The target is the ribonuclease P protein component.

Target sequence: MNSARITELLKTRPKANLYWGLYSVLVSQDTKPDLGIAVAKKLVKRAVDRNRLKRMVREMIWAAQTTTLHNDVVIKLKKPIGRETRGRLRKKEKDVLRVQVTGLL

Starting nanobody sequence: QVQLQESGGGLVQAGGSLRLSCAASGFTFRIDMMGWYRQAPGKEREFVAAIFSDGVLLYADSVKGRFTISRDNAKNTVYLQMNSLKPEDTAVYYCAADVRKGDEYYAYWGQGTQVTVSS

The predicted pose of the binder on its target:
Amino acid sequence: MNSARITELLKTRPKANLYWGLYSVLVSQDTKPDLGIAVAKKLVKRAVDRNRLKRMVREMIWAAQTTTLHNDVVIKLKKPIGRETRGRLRKKEKDVLRVQVTGLL
Amino acid sequence: QVQLQESGGGLVQAGGSLRLSCAASGFTFRIDMMGWYRQAPGKEREFVAAIFSDGVLLYADSVKGRFTISRDNAKNTVYLQMNSLKPEDTAVYYCAADVRKGDEYYAYWGQGTQVTVSS
Repeated sequence: MNSARITELLKTRPKANLYWGLYSVLVSQDTKPDLGIAVAKKLVKRAVDRNRLKRMVREMIWAAQTTTLHNDVVIKLKKPIGRETRGRLRKKEKDVLRVQVTGLL
Repeated sequence: QVQLQESGGGLVQAGGSLRLSCAASGFTFRIDMMGWYRQAPGKEREFVAAIFSDGVLLYADSVKGRFTISRDNAKNTVYLQMNSLKPEDTAVYYCAADVRKGDEYYAYWGQGTQVTVSS
């Protein structure tokens, strides 16, 4: 998904919790649904950690076919990671972020 | 197909306890995570507790120290022991399971069980 489309979806009302916002817009039957993932550098400083989260979230959202069947979807991280781990994503933190994505699908 | 069946909900006075159960059936792949979510009227669904296949336990801050999740692997059943219940714990409690199928994850949901905590 290109950045202009992401910005457009971010103007809509999300289904959200403390950790994630899930933005969803119905698309026409002639349009292939797309997925955007917003994990800001200011929230997740290390590129390896951003890539780990993006991969996890992509797999979960594409597997949730009812969420993406007819909708463009953007998922956005809302909360910084690593406040107690010196900016590093630890397994427990990743597990927390995972269970919070599950709650929105 | 995969089914999750909750039980153990009901009406209890504040300070009381309840034990929820969730039995999973119809799985052809290993369950990676089982957990509990709850939804109060007019609120969004929120995470309560989860247990992962590697034994990791997670709790929402609002229930930490009062609720305990456990699992019986032989029965594919998870339990939520809820102690020191408060009126704020009143909600429909949903069981959820993540199942790994190759490189893909699938989430399955139970139908929910009502927990009502009176003051």

All structures and outcomes here are computed predictions, and none has been measured at the bench.

## Variant 1: L57E and A107F

Compared with the starting nanobody, which serves as parent, is L57E plus A107F predicted to give a stronger binder, a weaker binder, or no change?

A much weaker binder is predicted. In the parent, Leu57 in CDR2 only grazes target Lys92, and Ala107 in CDR3 only grazes target Thr102. With a charge added at one site and a large ring at the other, no reliable bound arrangement emerges. Neither replacement can be blamed individually.

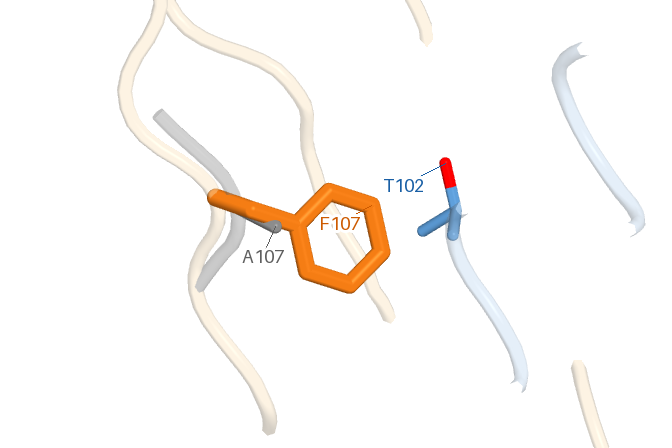
A107F near target Thr102, with the variant laid onto the parent's pose, the old side chain gray, the new one orange and the target blue. Dashes in these pictures mark polar contacts in a single prediction; the text counts only contacts that most of the models share.

## Variant 2: R100Y

How is R100Y expected to change affinity for the target?

It probably lowers it. The parent's Arg100 in CDR3 has no lasting contact. Tyrosine rests against target Lys91, but the nanobody sits in a different pose, which suggests that the new contact comes at the expense of the original fit.

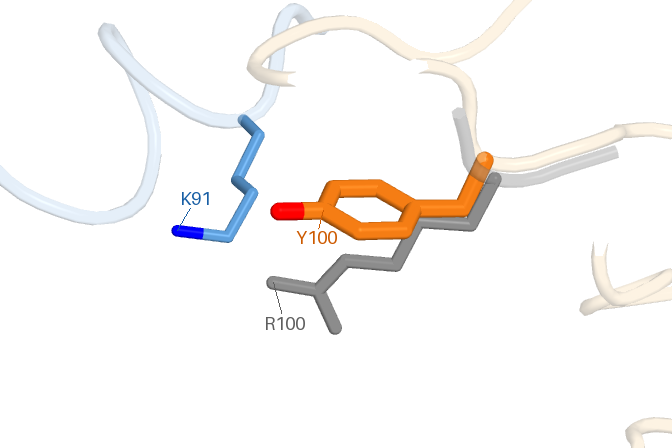
R100Y beside target Lys91, with the parent laid onto the new pose.

## Variant 3: D32S and D54T

Does the variant with D32S and D54T show enhanced predicted affinity over the parent?

No, predicted affinity is greatly diminished. The parent's Asp32 in CDR1 forms a salt bridge with target Arg98, and its Asp54 in CDR2 forms one with target Lys91. Neutral serine and threonine cannot pair charges this way, and the variant cannot be placed with confidence. Losing both bridges at once may be the cause, though the effects are not separated.

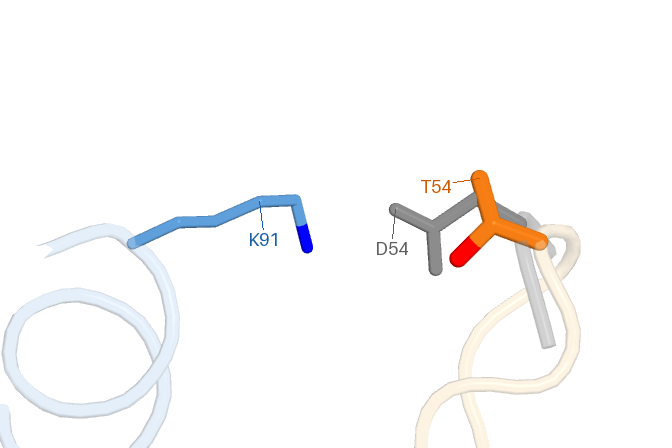
D54T near target Lys91, with the variant laid onto the parent's pose.

## Variant 4: V56G

Where do the predictions put V56G: stronger binder, weaker binder, or no change?

A stronger binder is predicted, and it becomes the parent. Val56 in CDR2 brushes target Lys91 and Asp95, whereas glycine makes no steady contact. Elsewhere, nanobody Glu104 gains a hydrogen bond and packing with target Trp62. Glycine's small size and flexible backbone may let the nanobody settle more comfortably.

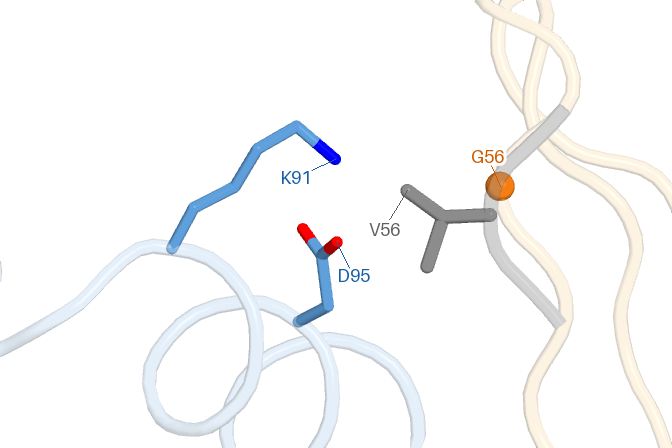
V56G with target Lys91 and Asp95.

## Variant 5: L58I

What does L58I do to modelled affinity?

It probably leaves it unchanged, and the parent keeps leucine. Leu58 in CDR2 lies against target Lys92, Asp95, Val96 and Val99. Isoleucine, equally hydrophobic but branched nearer the backbone, keeps all but Val99, a loss this parent appears to tolerate.

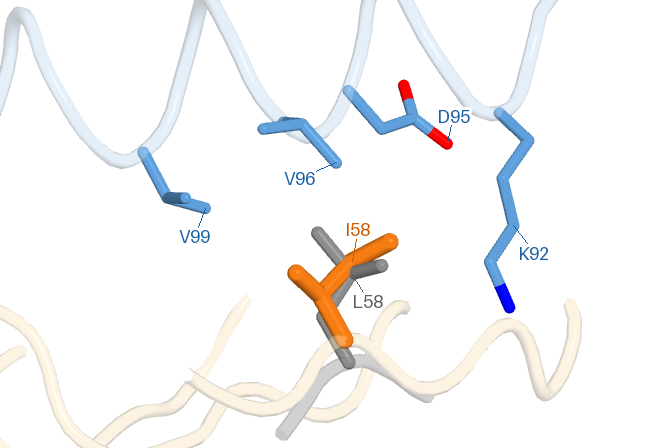
L58I with target Lys92, Asp95, Val96 and Val99.

## Variant 6: Y106P

Is the Y106P variant predicted to bind more tightly than the parent?

No, it is predicted to bind far less tightly. Tyr106 in CDR3 packs against target Ala63, and with proline there is no dependable pose. Proline restricts the backbone and removes an amide hydrogen, so a distorted loop may matter more than the missing ring.

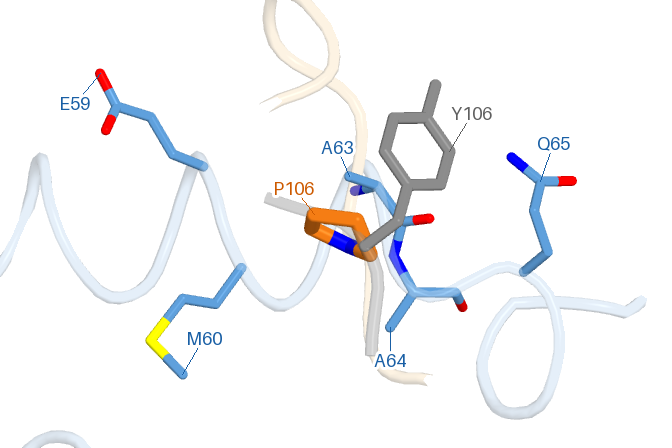
Y106P laid onto the parent's pose, near target Glu59, Met60 and Ala63.

## Variant 7: D32I and Y106K

Do D32I and Y106K together make a predicted stronger binder, a weaker one, or neither?

A stronger one is predicted, and both join V56G in the parent. Nanobody Asp32 had paired with target Arg98, and its Tyr106 had touched target Ala63; neither new residue holds a steady contact. Nanobody Asp98 trades its salt bridge with target Arg98 for packing against target Thr102, while nanobody Glu104 leaves target Trp62. These changes, mostly losses, do not explain the gain.

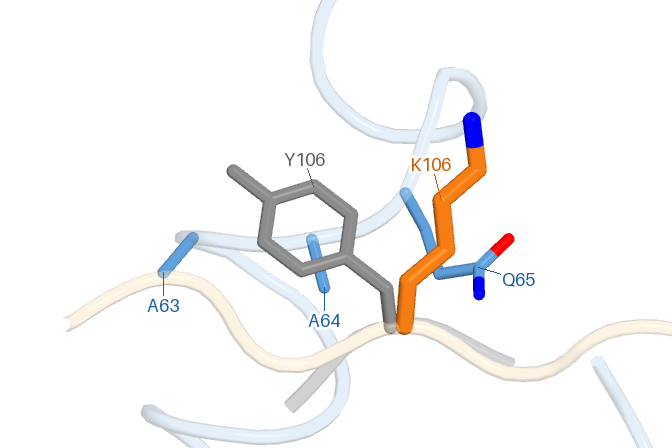
Y106K with target Ala63, Ala64 and Gln65.

## Variant 8: D98L and A107Y

How do D98L and A107Y together affect computed affinity?

They probably lower it sharply. In the parent's CDR3, Asp98 hydrogen-bonds to and packs against target Thr102, which Ala107 skims. The variant adopts another pose: its Leu98 meets target Trp62, and its Tyr107 lies against target Trp62 and Gln65, hydrogen-bonding to the backbone of Trp62 and Ala63. These contacts apparently fail to make up for the original arrangement.

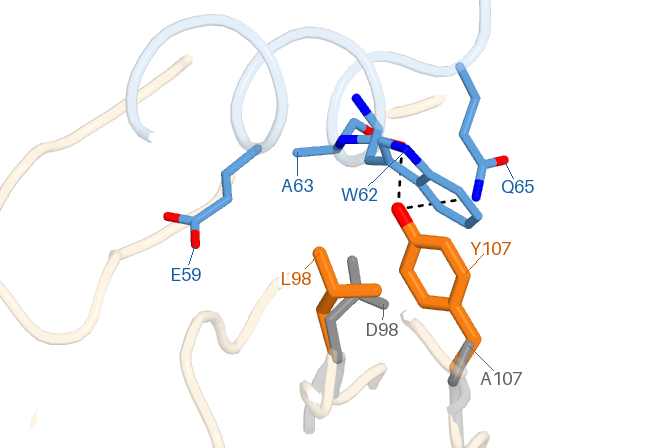
A107Y and D98L with target Glu59, Trp62, Ala63 and Gln65, the parent laid onto the new pose.

## Variant 9: F52Y and K106L

Does combining F52Y with K106L enhance predicted affinity?

No, predicted affinity is diminished. Phe52 in CDR2 covers target Asp95 and Val99. Tyrosine keeps both, reaches target Arg98 and hydrogen-bonds to the Asp95 backbone. In CDR3, Leu106 just reaches target Ala63, where lysine had no steady partner. The added contacts do not account for the decline, and either replacement could be responsible.

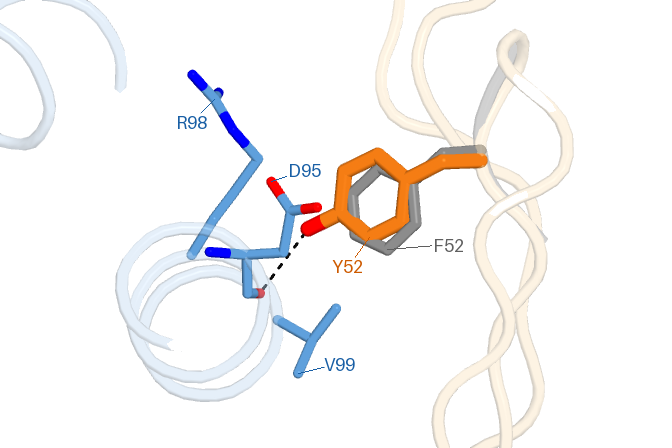
F52Y with target Asp95, Arg98 and Val99.

## Variant 10: V99T

Is V99T in the nanobody expected to strengthen binding, weaken it, or make no difference?

It is expected to weaken it. Neither valine nor threonine at this CDR3 position holds a target contact, so the interface offers no explanation. Exchanging a methyl group for a hydroxyl might disturb the loop's own packing.

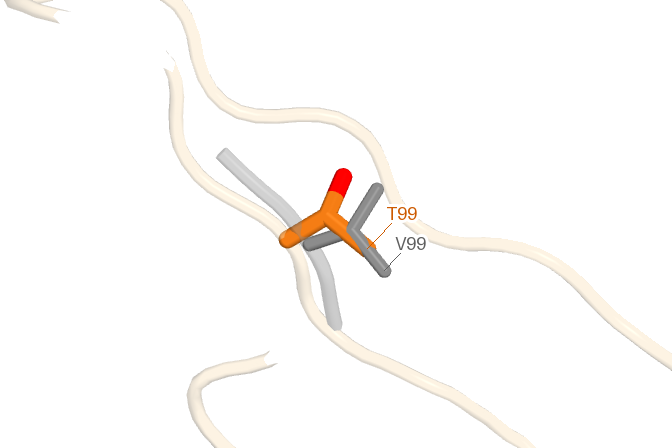
V99T in the nanobody, with no target residue close enough to draw.

## Variant 11: Y105W

How does Y105W change predicted affinity?

It probably leaves it about the same, so tyrosine stays. Tyr105 in CDR3 sits against target Glu59 and Met60 and hydrogen-bonds to target Arg98. Tryptophan preserves the packing without that bond, suggesting that the bond contributes little.

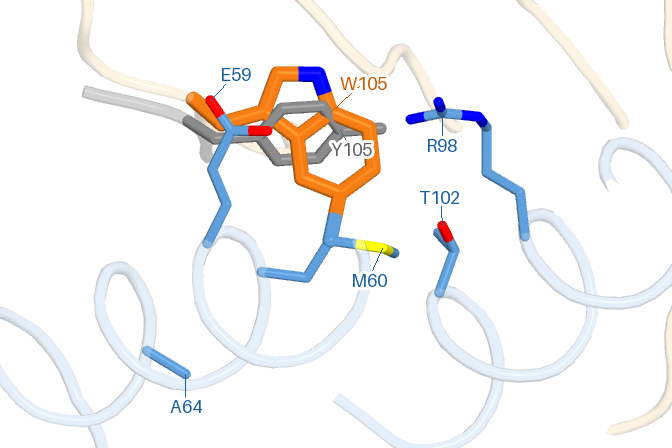
Y105W with target Glu59, Met60 and Arg98.

## Variant 12: A107Q

Does A107Q improve on the parent's modelled affinity?

No, modelled affinity falls steeply. Nanobody Ala107 lightly touches target Thr102, and glutamine leaves no trustworthy pose. Phenylalanine and tyrosine here also appeared in much poorer variants, but this replacement stands alone, supporting the inference that the site has little room.

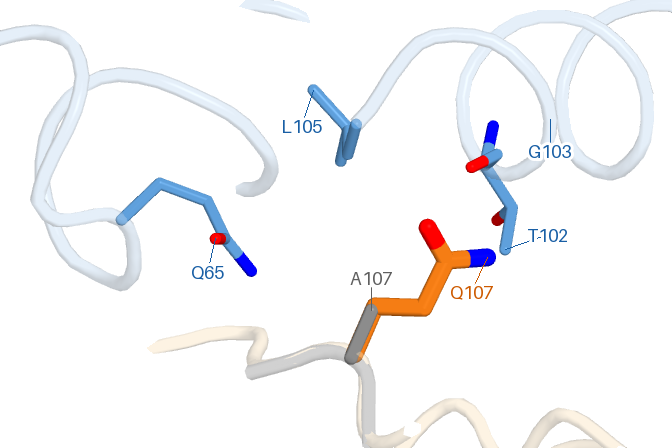
A107Q laid onto the parent's pose, near target Gln65, Thr102, Gly103 and Leu105.

## Variant 13: F52Q

Which prediction fits F52Q: stronger binder, weaker binder, or no change?

A far weaker binder is predicted. Nanobody Gln52 still meets target Asp95 and adds a hydrogen bond to target Arg98, but loses phenylalanine's contact with target Val99. Nanobody Asp98 and Asp103 gain salt bridges to target Arg98 and Arg55, while nanobody Met33 and Trp109 lose packing with target Thr102 and Gly103, respectively. Polar contacts seem a poor substitute for this nonpolar fit.

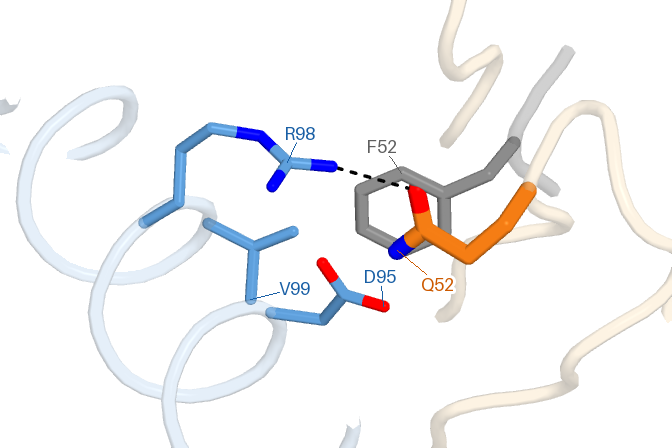
F52Q with target Asp95, Arg98 and Val99.

## Variant 14: R100T and Y105A

What happens to expected affinity with both R100T and Y105A?

It probably stays level, and neither is kept. Threonine loses the salt bridge that nanobody Arg100 now makes with target Glu59. Alanine still touches target Glu59 and Met60 but lacks tyrosine's hydrogen bond to target Arg98. That arginine gains packing from nanobody Ile32 and a salt bridge from nanobody Asp98, which may offset the losses.

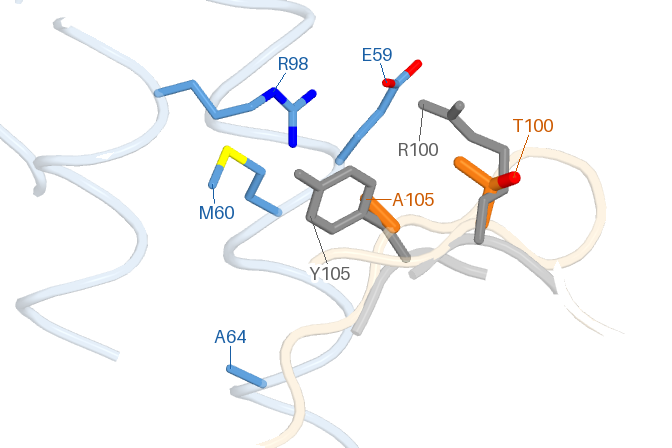
Y105A and R100T with target Glu59, Met60, Ala64 and Arg98.

## Variant 15: L58I

With D32I and Y106K now in the parent, does L58I enhance predicted affinity?

No, predicted affinity is greatly diminished. Nanobody Ile58 retains target Asp95 and Val96 but loses leucine's contacts with both Lys92 and Val99. A new hydrogen bond from nanobody Arg45 to the target's Leu105 backbone and a salt bridge from nanobody Asp98 to target Arg98 apparently cannot compensate. A replacement tolerated in one parent can be costly in another.

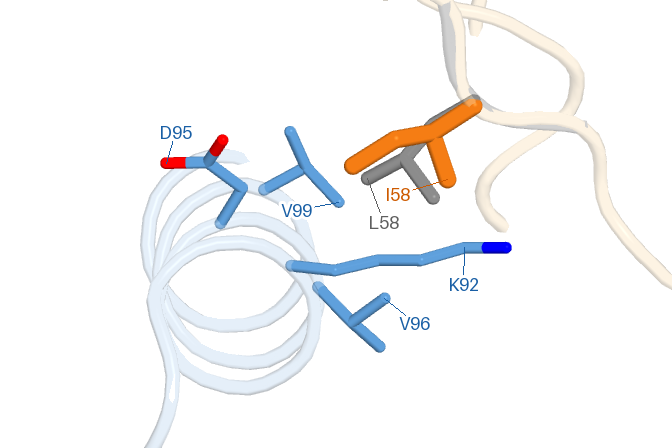
L58I with target Lys92, Asp95, Val96 and Val99.

## Variant 16: R100E

Does R100E count as a predicted stronger binder, a weaker binder, or no change?

A weaker binder is predicted. Nanobody Arg100's salt bridge with target Glu59 disappears, glutamate finds no steady partner, and the pose shifts. Repulsion between the two acidic side chains may contribute.

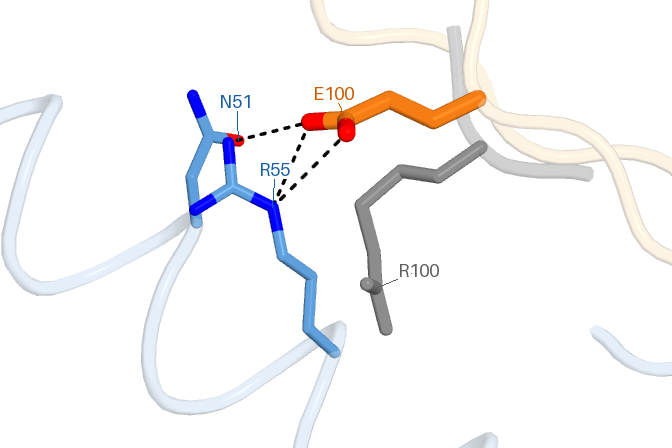
R100E with target Asn51 and Arg55, the parent laid onto the new pose.

## Variant 17: A50K

How does A50K alter computed affinity?

It probably lowers it a great deal. Ala50 in CDR2 sits just within reach of target Val99, and the lysine variant has no convincing placement. A long, charged side chain likely suits this close, hydrophobic spot poorly.

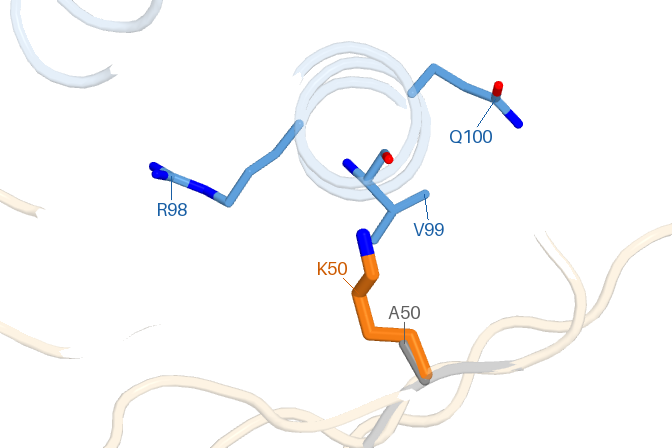
A50K laid onto the parent's pose, near target Arg98, Val99 and Gln100.

## Variant 18: D54E

Does the D54E variant have higher predicted affinity than the parent?

No, the prediction is comparable, and aspartate stays. Nanobody Asp54 pairs with target Lys91, while the longer glutamate keeps the charge but no lasting contact. This salt bridge appears dispensable in this parent, perhaps because water competes for both charges.

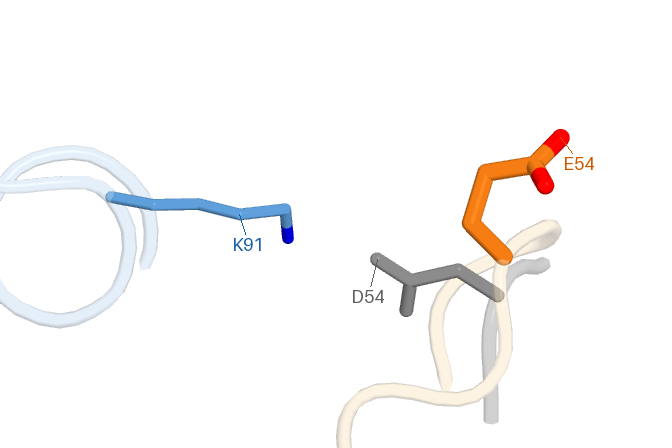
D54E with target Lys91.

## Variant 19: R100Y

In the parent carrying V56G, D32I and Y106K, is R100Y predicted to bind more strongly, more weakly, or the same?

It is predicted to bind more strongly, and is kept. Tyrosine exchanges nanobody Arg100's salt bridge with target Glu59 for a hydrogen bond and packing with the same residue. Nanobody Ile32 gains contact with target Arg98, and nanobody Tyr105 with target Ala63, while nanobody Asp98 and Trp109 lose packing with target Thr102 and Gly103. In the starting nanobody, this replacement met target Lys91 in another pose, so the intervening replacements may help position the ring.

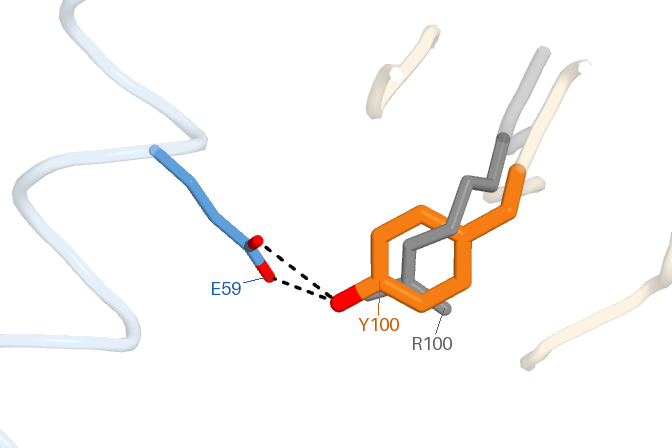
R100Y with target Glu59.

## The resulting design

The best design carries D32I, V56G, R100Y and Y106K. It is predicted to bind far better than the start, with a confidently modelled interface.

Its sequence: QVQLQESGGGLVQAGGSLRLSCAASGFTFRIIMMGWYRQAPGKEREFVAAIFSDGGLLYADSVKGRFTISRDNAKNTVYLQMNSLKPEDTAVYYCAADVYKGDEYKAYWGQGTQVTVSS

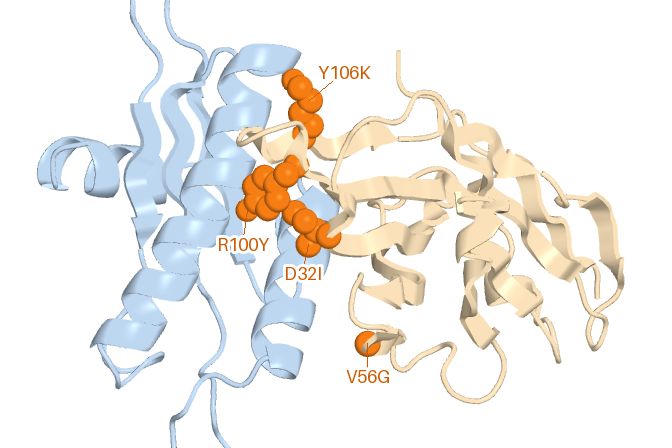
The whole final complex, with the target pale blue, the nanobody pale orange and side chains that differ from the start as orange spheres.

## What this target wants from a binder

The predictions favor hydrophobic and aromatic cover along the target helix from Lys91 to Gly103. Nanobody Met33, Tyr37, Phe47, Phe52 and Leu58 surround target Val99, with phenylalanine preferred at 52 and leucine the safer choice at 58. Nanobody Tyr37 also hydrogen-bonds to that valine's backbone, while target Thr102 receives packing from nanobody Trp109 and a hydrogen bond from nanobody Asp98.

At target Glu59, Met60 and Ala63, the predictions favor nanobody Tyr100, given the other retained replacements, beside a more tolerant position 105. They also favor glycine at nanobody position 56 and the pairing of Ile32 with Lys106. Individual salt bridges appear negotiable.

In the nanobody, the predictions argue against enlarging Ala50 or Ala107, and against glutamine at 52, threonine at 99, glutamate at 100, proline at 106, or combining Ser32 with Thr54. Since both L58I and R100Y fare differently in different parents, each preference needs rechecking whenever the surrounding sequence changes.